Scientist: The target is a DUF4240 domain-containing protein from Weeksellaceae, possibly just one domain of it. Its sequence is: MMERKIFKDVLWETIEDYTMLLHLLPCIYNDINEKYDNNLEVAKKILLFYLENDYVSFFYENWKNPLNYIEIPKDKALKLLVETSSWENLDKDDLWVTASATKKGEHLYYSGEIMDENFKIPELFV

The starting nanobody, numbered sequentially rather than by an antibody scheme, is: QVQLVESGGGLVQAGGSLRLSCAASGSFSSILRQGWYRQAPGKERELVAAINRYALIDYADSVKGRFTISRDNAKNTVYLQMNSLKPEDTAVYYCNFIVKLRSGGGRTIDEYWGKGTPVTVSS

Predicted structure:
């Protein structure tokens, strides 16, 4: 219901643009509409699900040349997910952690499976 | 595909000004970086100015203080205001876009170049 919409909208952000993790928070804010101290934890839960199931990959991006990007292996991406610095604005000399949907993630989005009641998603507000 | 069209070049006296424009058209989902390069006869193509999607700007040292890059994202257009022009600014100026394409999974990024617009600065 509302939780499934949040999962769908976050996945869309990783499809439409290569998004610094911080820039996913406004998407979640617009969906939840209240008590937004939890937005970061919600984003982490959603990205954990997407990383573990190969729907999303993380990348290091060089701000001067986006063609120079490096895919982050899943095990390192999972560690980066919980680090505070991954969710902060960086000065222009730093490599940025960004998220992008995989082909599997794009298929999940366009198939409509996220909104199917039989598709299992983690609980966001336990 | 993506096509880039430059305009605004020409002949100008030293100390003068020109404004270049470059508009992108075609199928892409977002612009990651856009900018201007130049190539004088017998020289390598070099960066002049670029701006990324977060508005971070990179200028060549030789143009700082004289050139200003700007953009209009609604029109997919990048501009280069060139003031205090010198004969050594004489070159063909190329616009460059790095974009995310709509199709594929993961990072589907590609780079596009305009055909170039000549700028001649007479002494």
């Amino acid at each position: 219901m509302m939780e499934r919409k949040i999962f769908k909208d976050v996945l869309w952000e990783t499809i439409e643009d290569y998004t610094m993790l911080l820039h996913l928070l406004p998407c979640i804010y617009n969906d939840i509409n209240e008590k937004y101290d939890n937005n970061l934890e919600v984003a982490k839960k959603i990205l954990l699900f997407y990383l573990e199931n190969d729907y999303v990959s993380f990348f290091y991006e060089n701000w001067k040349n986006p063609l120079n990007y490096i895919e982050i292996p899943k095990d390192k991406a999972l560690k980066l997910l919980v680090e505070t610095s991954s969710w902060e604005n960086l000065d222009k000399d730093d490599l940025w952690v960004t998220a992008s949907a995989t082909k599997k993630g794009e298929h999940l989005y366009y198939s409509g499976e996220i909104m199917d009641e039989n598709f299992k998603i983690p609980e966001l507000f336990v | 595909q993506v096509q880039l069209v430059e305009s605004g070049g020409g002949l100008v006296q030293a100390g003068g000004s020109l404004r270049l424009s470059c508009a992108a058209s075609g199928s892409f989902s977002s612009i990651l970086r856009q900018g201007w390069y130049r190539q004088a006869p017998g020289k390598e193509r070099e960066l002049v100015a670029a701006i990324n999607r977060y508005a971070l700007i990179d200028y060549a040292d030789s143009v700082k203080g004289r050139f200003t890059i700007s953009r209009d994202n609604a029109k997919n257009t990048v501009y280069l205001q060139m003031n205090s022009l010198k004969p050594e600014d004489t070159a063909v100026y190329y616009c460059n876009f790095i974009v995310k394409l709509r199709s594929g999974g993961g990072r589907t990024i590609d780079e596009y170049w305009g055909k170039g617009t000549p700028v001649t600065v007479s002494s």

What is the site like?

Colleague: It combines acidic target residues, including Glu16, Asp17 and Glu61, with aromatics such as Tyr18, Trp63 and Trp96. All structures and binding effects here are computed, not measured.

Scientist: The first trial changes binder tyrosine 54 to arginine, glycine 106 to leucine, arginine 107 to glycine and threonine 108 to asparagine. What happens?

Colleague: Tyr54 rests against target Met20, His23 and Trp96, Arg107 against Tyr69, and the backbones of Gly106 and Thr108 hydrogen-bond to Tyr18. Predicted binding is about unchanged, so the start remains the incumbent. Arg54 keeps the packing and bonds to target His23 and Asn89. Leu106 adds packing, perhaps offsetting lost contacts at 107 and 108.

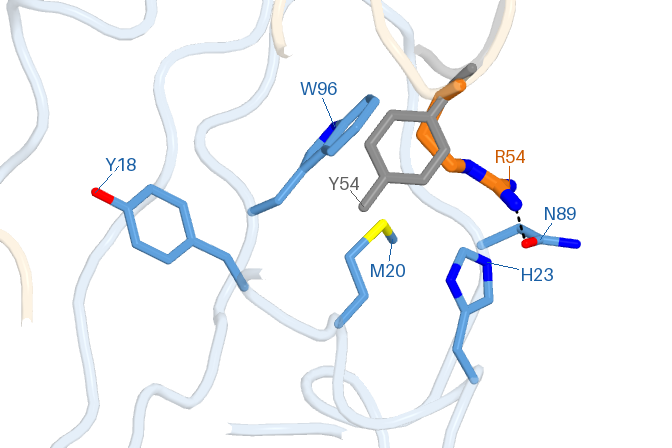
Tyrosine 54 to arginine near target Met20, His23, Asn89 and Trp96, with the old side chain gray, the new orange and target residues blue. The close-ups each come from a single predicted structure, whose polar contacts are dashed; some don't hold up in repeat predictions, and the text doesn't count them.

Scientist: What about leucine 32 to glutamate, arginine 53 to glycine, tyrosine 54 to threonine and leucine 56 to serine?

Colleague: Arg53 salt-bridges target Asp17 and Glu61, Tyr54 and Leu56 flank Trp96, and Leu32 grazes Asp17 and Tyr18. The variant is predicted to bind far worse, with no reliable placement. Stripping CDR2 while adding negative charge near an acid may explain it.

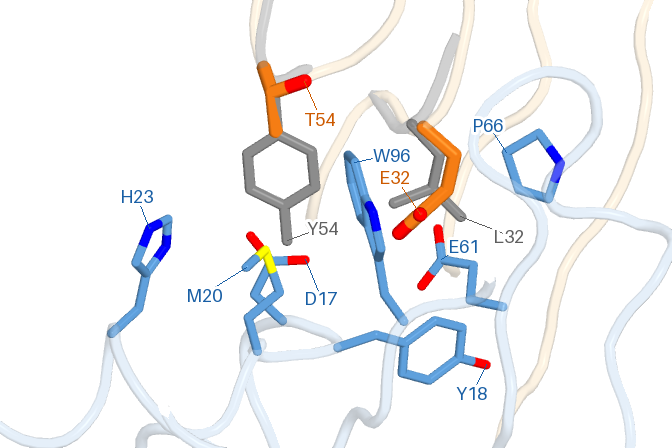
Tyrosine 54 to threonine and leucine 32 to glutamate, overlaid on the earlier pose near target Asp17, Tyr18, His23 and Trp96.

Scientist: And arginine 33 to lysine, tyrosine 54 to arginine, lysine 100 to arginine and threonine 108 to glutamate?

Colleague: Arg33 touches target Pro66, and Lys100 bonds to the Ile15 backbone beside Asp17 and Tyr18; Tyr54 and Thr108 sit as before. The set is computed to be roughly neutral. Arg54 and Arg100 form salt bridges with target Asp17 and Glu106 respectively, but position 108 loses its hydrogen bond, so the effects may cancel.

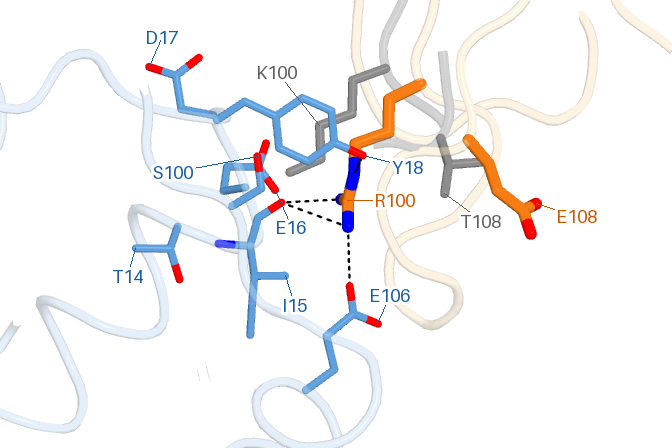
Lysine 100 to arginine and threonine 108 to glutamate near target Ile15, Tyr18 and Glu106.

Scientist: Asparagine 52 to isoleucine with glycine 104 to isoleucine?

Colleague: Asn52 lies against target Trp63, while Gly104 skims Glu106. Predicted binding hardly moves. Ile52 still meets Trp63 and Ile104 stays peripheral, so the added bulk apparently finds little to grip.

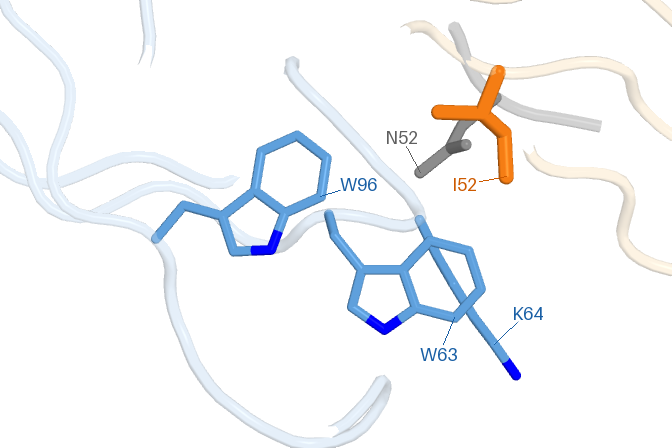
Asparagine 52 to isoleucine near target Trp63, Lys64 and Trp96.

Scientist: Take tyrosine 54 to phenylalanine, leucine 56 to phenylalanine, glycine 106 to aspartate and arginine 107 to valine.

Colleague: The old residues meet the target at Met20, His23 and Trp96 (Tyr54), Lys92 and Trp96 (Leu56), Tyr18 (Gly106) and Tyr69 (Arg107). This combination underperforms in silico. Phe56 reaches target Trp63 and Asp106 pairs with Lys103, but Phe54 loses Met20 and the backbone bond from 106 to Tyr18 disappears. Those losses may dominate.

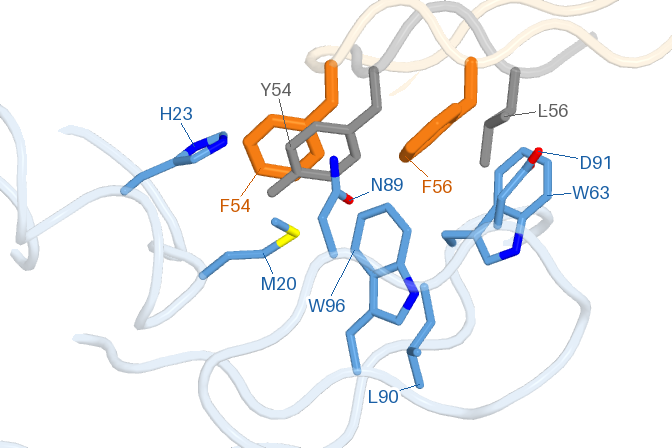
Tyrosine 54 and leucine 56, each to phenylalanine, near target Met20, His23, Trp63 and Trp96.

Scientist: How about isoleucine 57 to serine and glutamate 111 to tyrosine?

Colleague: Ile57 brushes target Trp63 and Lys92, and Glu111 leans on Leu67. The pair is predicted to destabilize the complex greatly, leaving the binding geometry uncertain. Such modest contacts don't explain that.

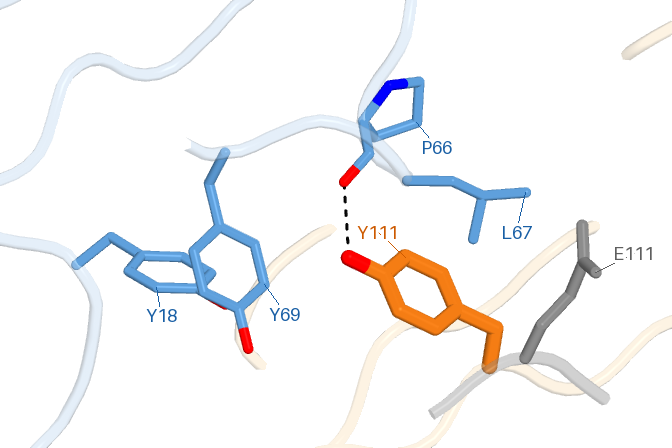
Glutamate 111 to tyrosine near target Pro66, Leu67 and Tyr69.

Scientist: Next comes serine 30 to lysine, leucine 56 to phenylalanine, serine 103 to histidine and glycine 105 to tyrosine.

Colleague: Ser30 grazes target Glu16 and Asp17, Leu56 meets Lys92 and Trp96, Ser103 has no lasting partner, and Gly105 skims Ala101 to Lys103 and Glu106. The variant outperforms in silico and becomes the incumbent. Lys30 salt-bridges target Asp17, Phe56 contacts Trp63 and Trp96, and Tyr105 covers Thr102 and Lys103, while His103 stays free. Charge pairing and broader packing plausibly help, though no mutation is isolated.

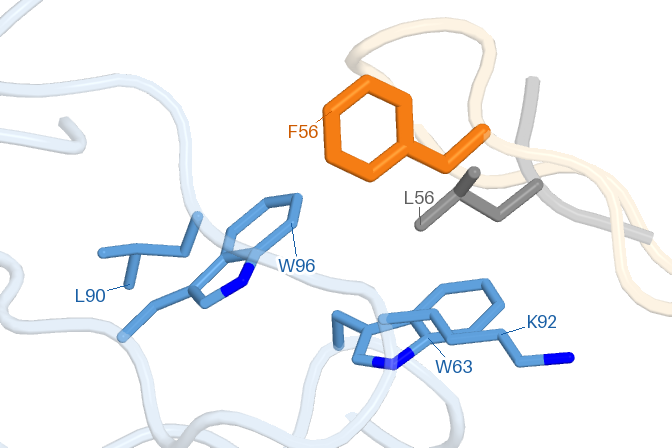
Leucine 56 to phenylalanine near target Trp63, Lys92 and Trp96.

Scientist: What of asparagine 52 to threonine with phenylalanine 56 to leucine?

Colleague: In this incumbent, Asn52 bonds to the target's Trp63 backbone and Phe56 touches both tryptophans. The change is computed to be unfavorable. Thr52 keeps contact but lacks the bond, and Leu56 offers the same tryptophans a smaller surface. Either could be responsible.

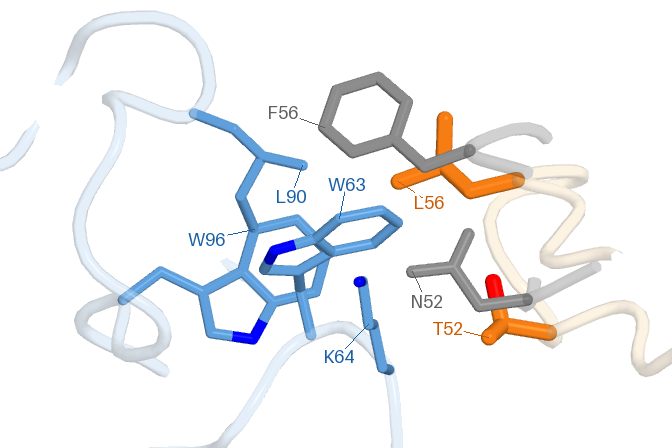
Phenylalanine 56 to leucine and asparagine 52 to threonine near target Trp63 and Trp96.

Scientist: Consider lysine 30 to threonine, lysine 100 to glutamate, glycine 106 to leucine and arginine 107 to leucine.

Colleague: Lys30 pairs with target Asp17, Lys100 bonds to Ile15, Gly106 to Tyr18, and Arg107 now pairs with Glu61. These mutations are predicted to diminish binding sharply, and no dependable pose emerges. Removing positive charges and adding a negative one probably suits this acidic surface poorly.

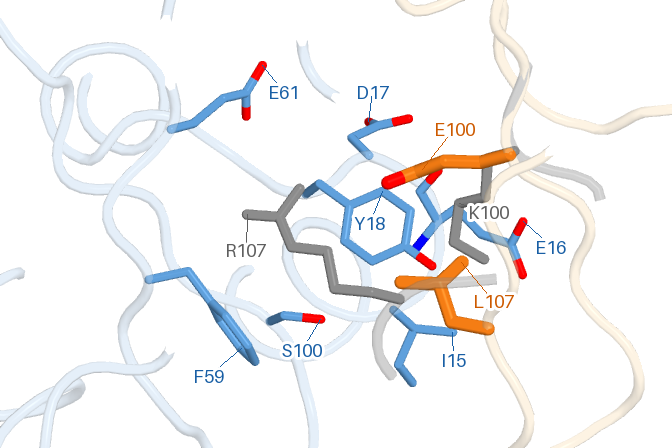
Arginine 107 to leucine and lysine 100 to glutamate, overlaid on the earlier pose near target Asp17, Tyr18 and Glu61.

Scientist: And tyrosine 54 to proline alone?

Colleague: Tyr54 bonds to the target's Met20 backbone and nestles against Met20, His23 and Trp96. Proline is predicted to bind worse. It retains only Trp96, and neighboring binder Arg53 loses its links to target Tyr18 and Glu61. Proline probably lacks the reach and may distort CDR2.

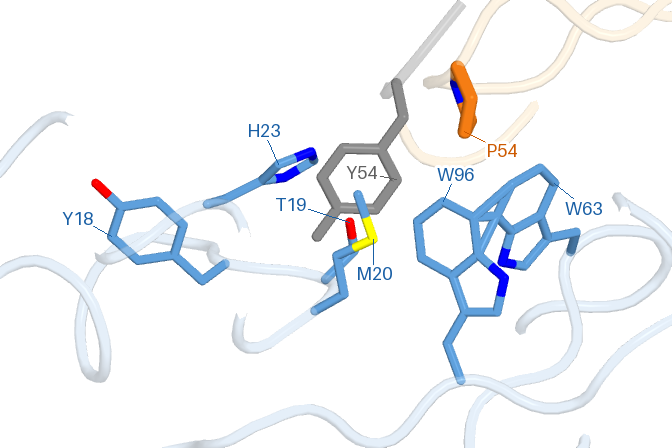
Tyrosine 54 to proline near target Met20, His23 and Trp96.

Scientist: Lysine 100 to leucine?

Colleague: Lys100 bonds to the target's Ile15 backbone and lies against Tyr18. Leucine is predicted to stabilize the complex, giving a new incumbent. It gives up the bond but keeps Tyr18, while binder Lys30 gains a salt bridge to target Glu16. A nonpolar side chain may be cheaper to bury beside that ring.

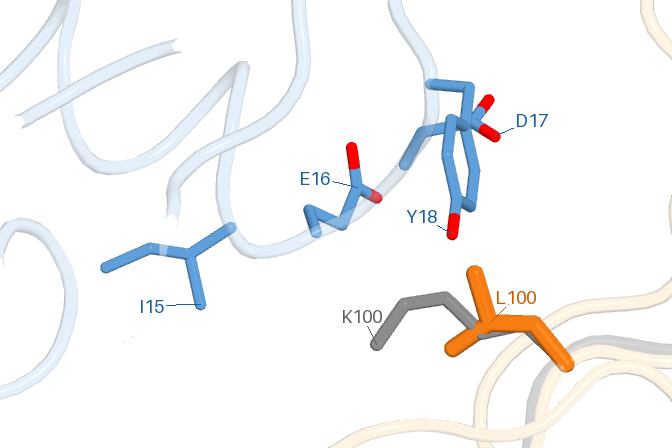
Lysine 100 to leucine near target Ile15, Glu16, Asp17 and Tyr18.

Scientist: Then arginine 102 to serine with threonine 108 to arginine?

Colleague: Arg102 only brushes target Trp12, Ile15, Glu16 and Tyr110, and Thr108 now has no stable partner. Together they are predicted to boost binding, and both are carried forward. Neither new residue holds the target, but binder Leu32, Leu100 and His103 gain contacts with target Pro66, Asp17 and Trp12 respectively. The benefit may be indirect, through loop shape.

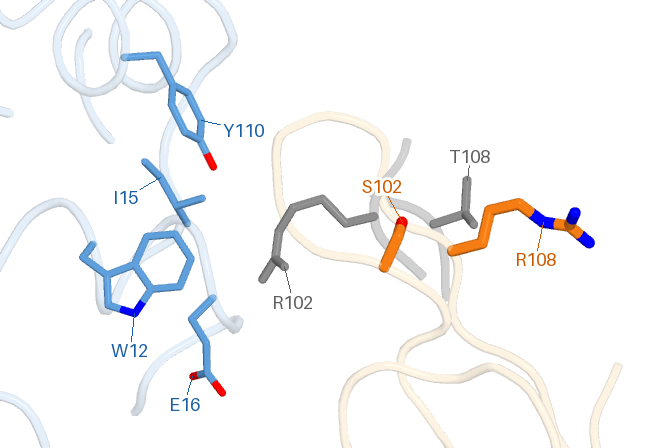
Arginine 102 to serine and threonine 108 to arginine near target Trp12, Ile15, Glu16 and Tyr110.

Scientist: What does arginine 107 to valine do on its own?

Colleague: Arg107 now bonds to target Ser100 and the Ile15 and Asp17 backbones, and lies along Asp17 and Tyr18. Valine is computed to be strongly unfavorable. It makes no lasting contact, and binder Gly104 and Tyr105 lose contacts too. Arginine seems to anchor this version of CDR3, although the starting design tolerates glycine here alongside other mutations.

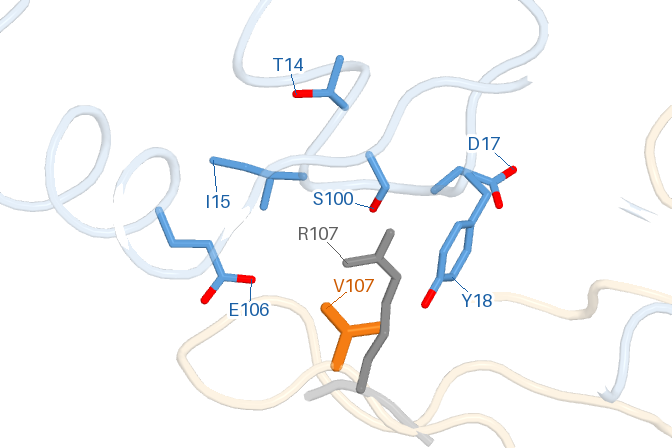
Arginine 107 to valine near target Ile15, Asp17, Tyr18 and Ser100.

Scientist: Suppose we take phenylalanine 56 to glutamate, isoleucine 98 to tryptophan, histidine 103 to tyrosine and arginine 107 to tryptophan.

Colleague: Phe56 touches target Trp63, Asn89, Asp91 and Trp96, Ile98 touches Pro66 and Leu67, His103 touches Trp12 and Glu16, and Arg107 makes those hydrogen bonds. The variant underperforms badly in silico, without a trustworthy pose. Losing arginine might suffice, and Glu56 near target Asp91 could add repulsion.

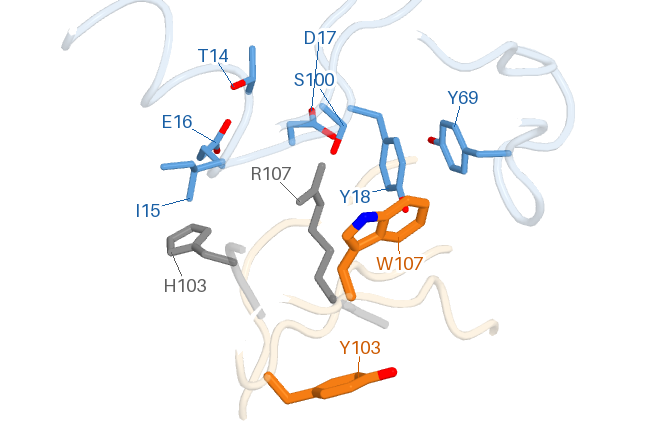
Arginine 107 to tryptophan and histidine 103 to tyrosine, overlaid on the earlier pose near target Ile15, Glu16, Asp17 and Tyr18.

Scientist: Asparagine 52 to methionine?

Colleague: Asn52 now only grazes target Trp63 and Trp96. Methionine is predicted to bind far worse, with its placement unresolved. The contacts don't explain this; since isoleucine is tolerated in an earlier pair, length may matter more than polarity.

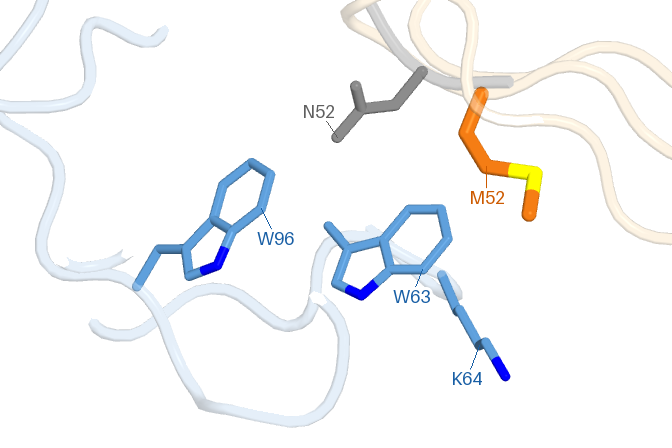
Asparagine 52 to methionine near target Trp63, Lys64 and Trp96.

Scientist: How about leucine 32 to alanine, asparagine 52 to glycine, tyrosine 54 to valine and phenylalanine 56 to tryptophan?

Colleague: Leu32 touches target Pro66, while the others gather around Trp96, with Tyr54 also holding Met20 and His23. The set is predicted to destabilize the complex severely. Trp56 still contacts both target tryptophans, but Ala32 lets go, and Gly52 and Val54 scarcely reach the surface. One larger ring apparently cannot make up for the shortened side chains.

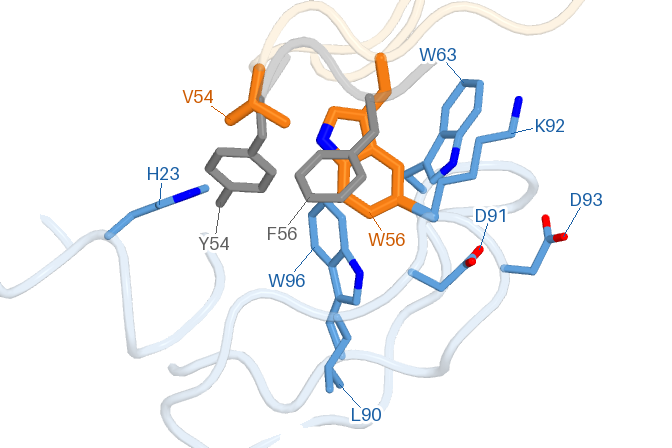
Phenylalanine 56 to tryptophan and tyrosine 54 to valine near target His23, Trp63 and Trp96.

Scientist: And histidine 103 to serine?

Colleague: His103 rests against target Trp12 and Glu16. Predicted binding stays about level, and the incumbent stands. Ser103 keeps only Glu16, suggesting the Trp12 contact adds little.

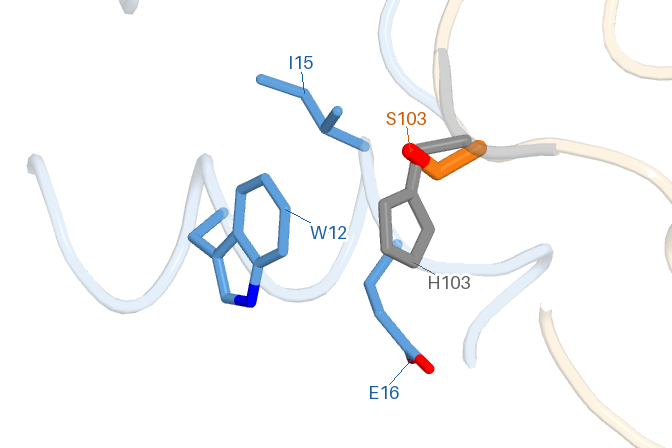
Histidine 103 to serine near target Trp12, Ile15 and Glu16.

Scientist: Which design is best overall?

Colleague: The one carrying Lys30, Phe56, Leu100, Ser102, His103, Tyr105 and Arg108. It is predicted to bind far better than the start, with a confidently modelled interface. Its sequence is: QVQLVESGGGLVQAGGSLRLSCAASGSFSKILRQGWYRQAPGKERELVAAINRYAFIDYADSVKGRFTISRDNAKNTVYLQMNSLKPEDTAVYYCNFIVLLSHGYGRRIDEYWGKGTPVTVSS

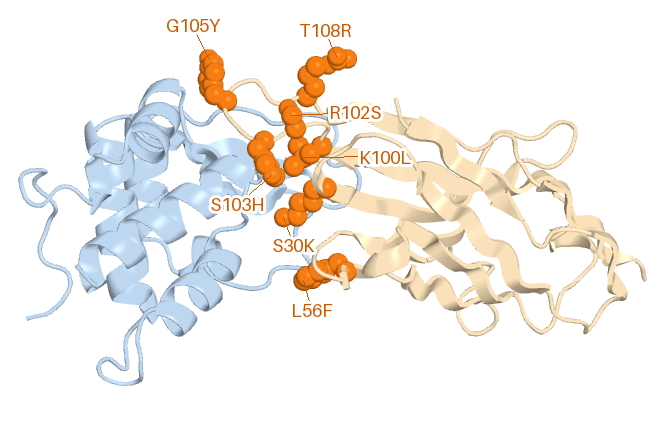
The final complex, with the target pale blue, the binder pale orange and side chains differing from the start as orange spheres.

Scientist: So what does this target want from a binder?

Colleague: The predictions favor positive charge facing target Glu16, Asp17 and Glu61, supplied by binder Lys30 and Arg53, and arginine at 107 bonding to the target backbone. They favor a long, hydrogen-bonding side chain at 54 beside target His23, and leucine over lysine at 100. Phe56 against the target tryptophans, Tyr105 over Thr102 and Lys103, and Ile98 against Pro66 and Leu67 supply packing, though none is tested alone. Position 103 looks permissive. The predictions disfavor methionine at 52, proline at 54, valine at 107, and combinations that shrink the CDR2 side chains or strip positive charge from the acidic site.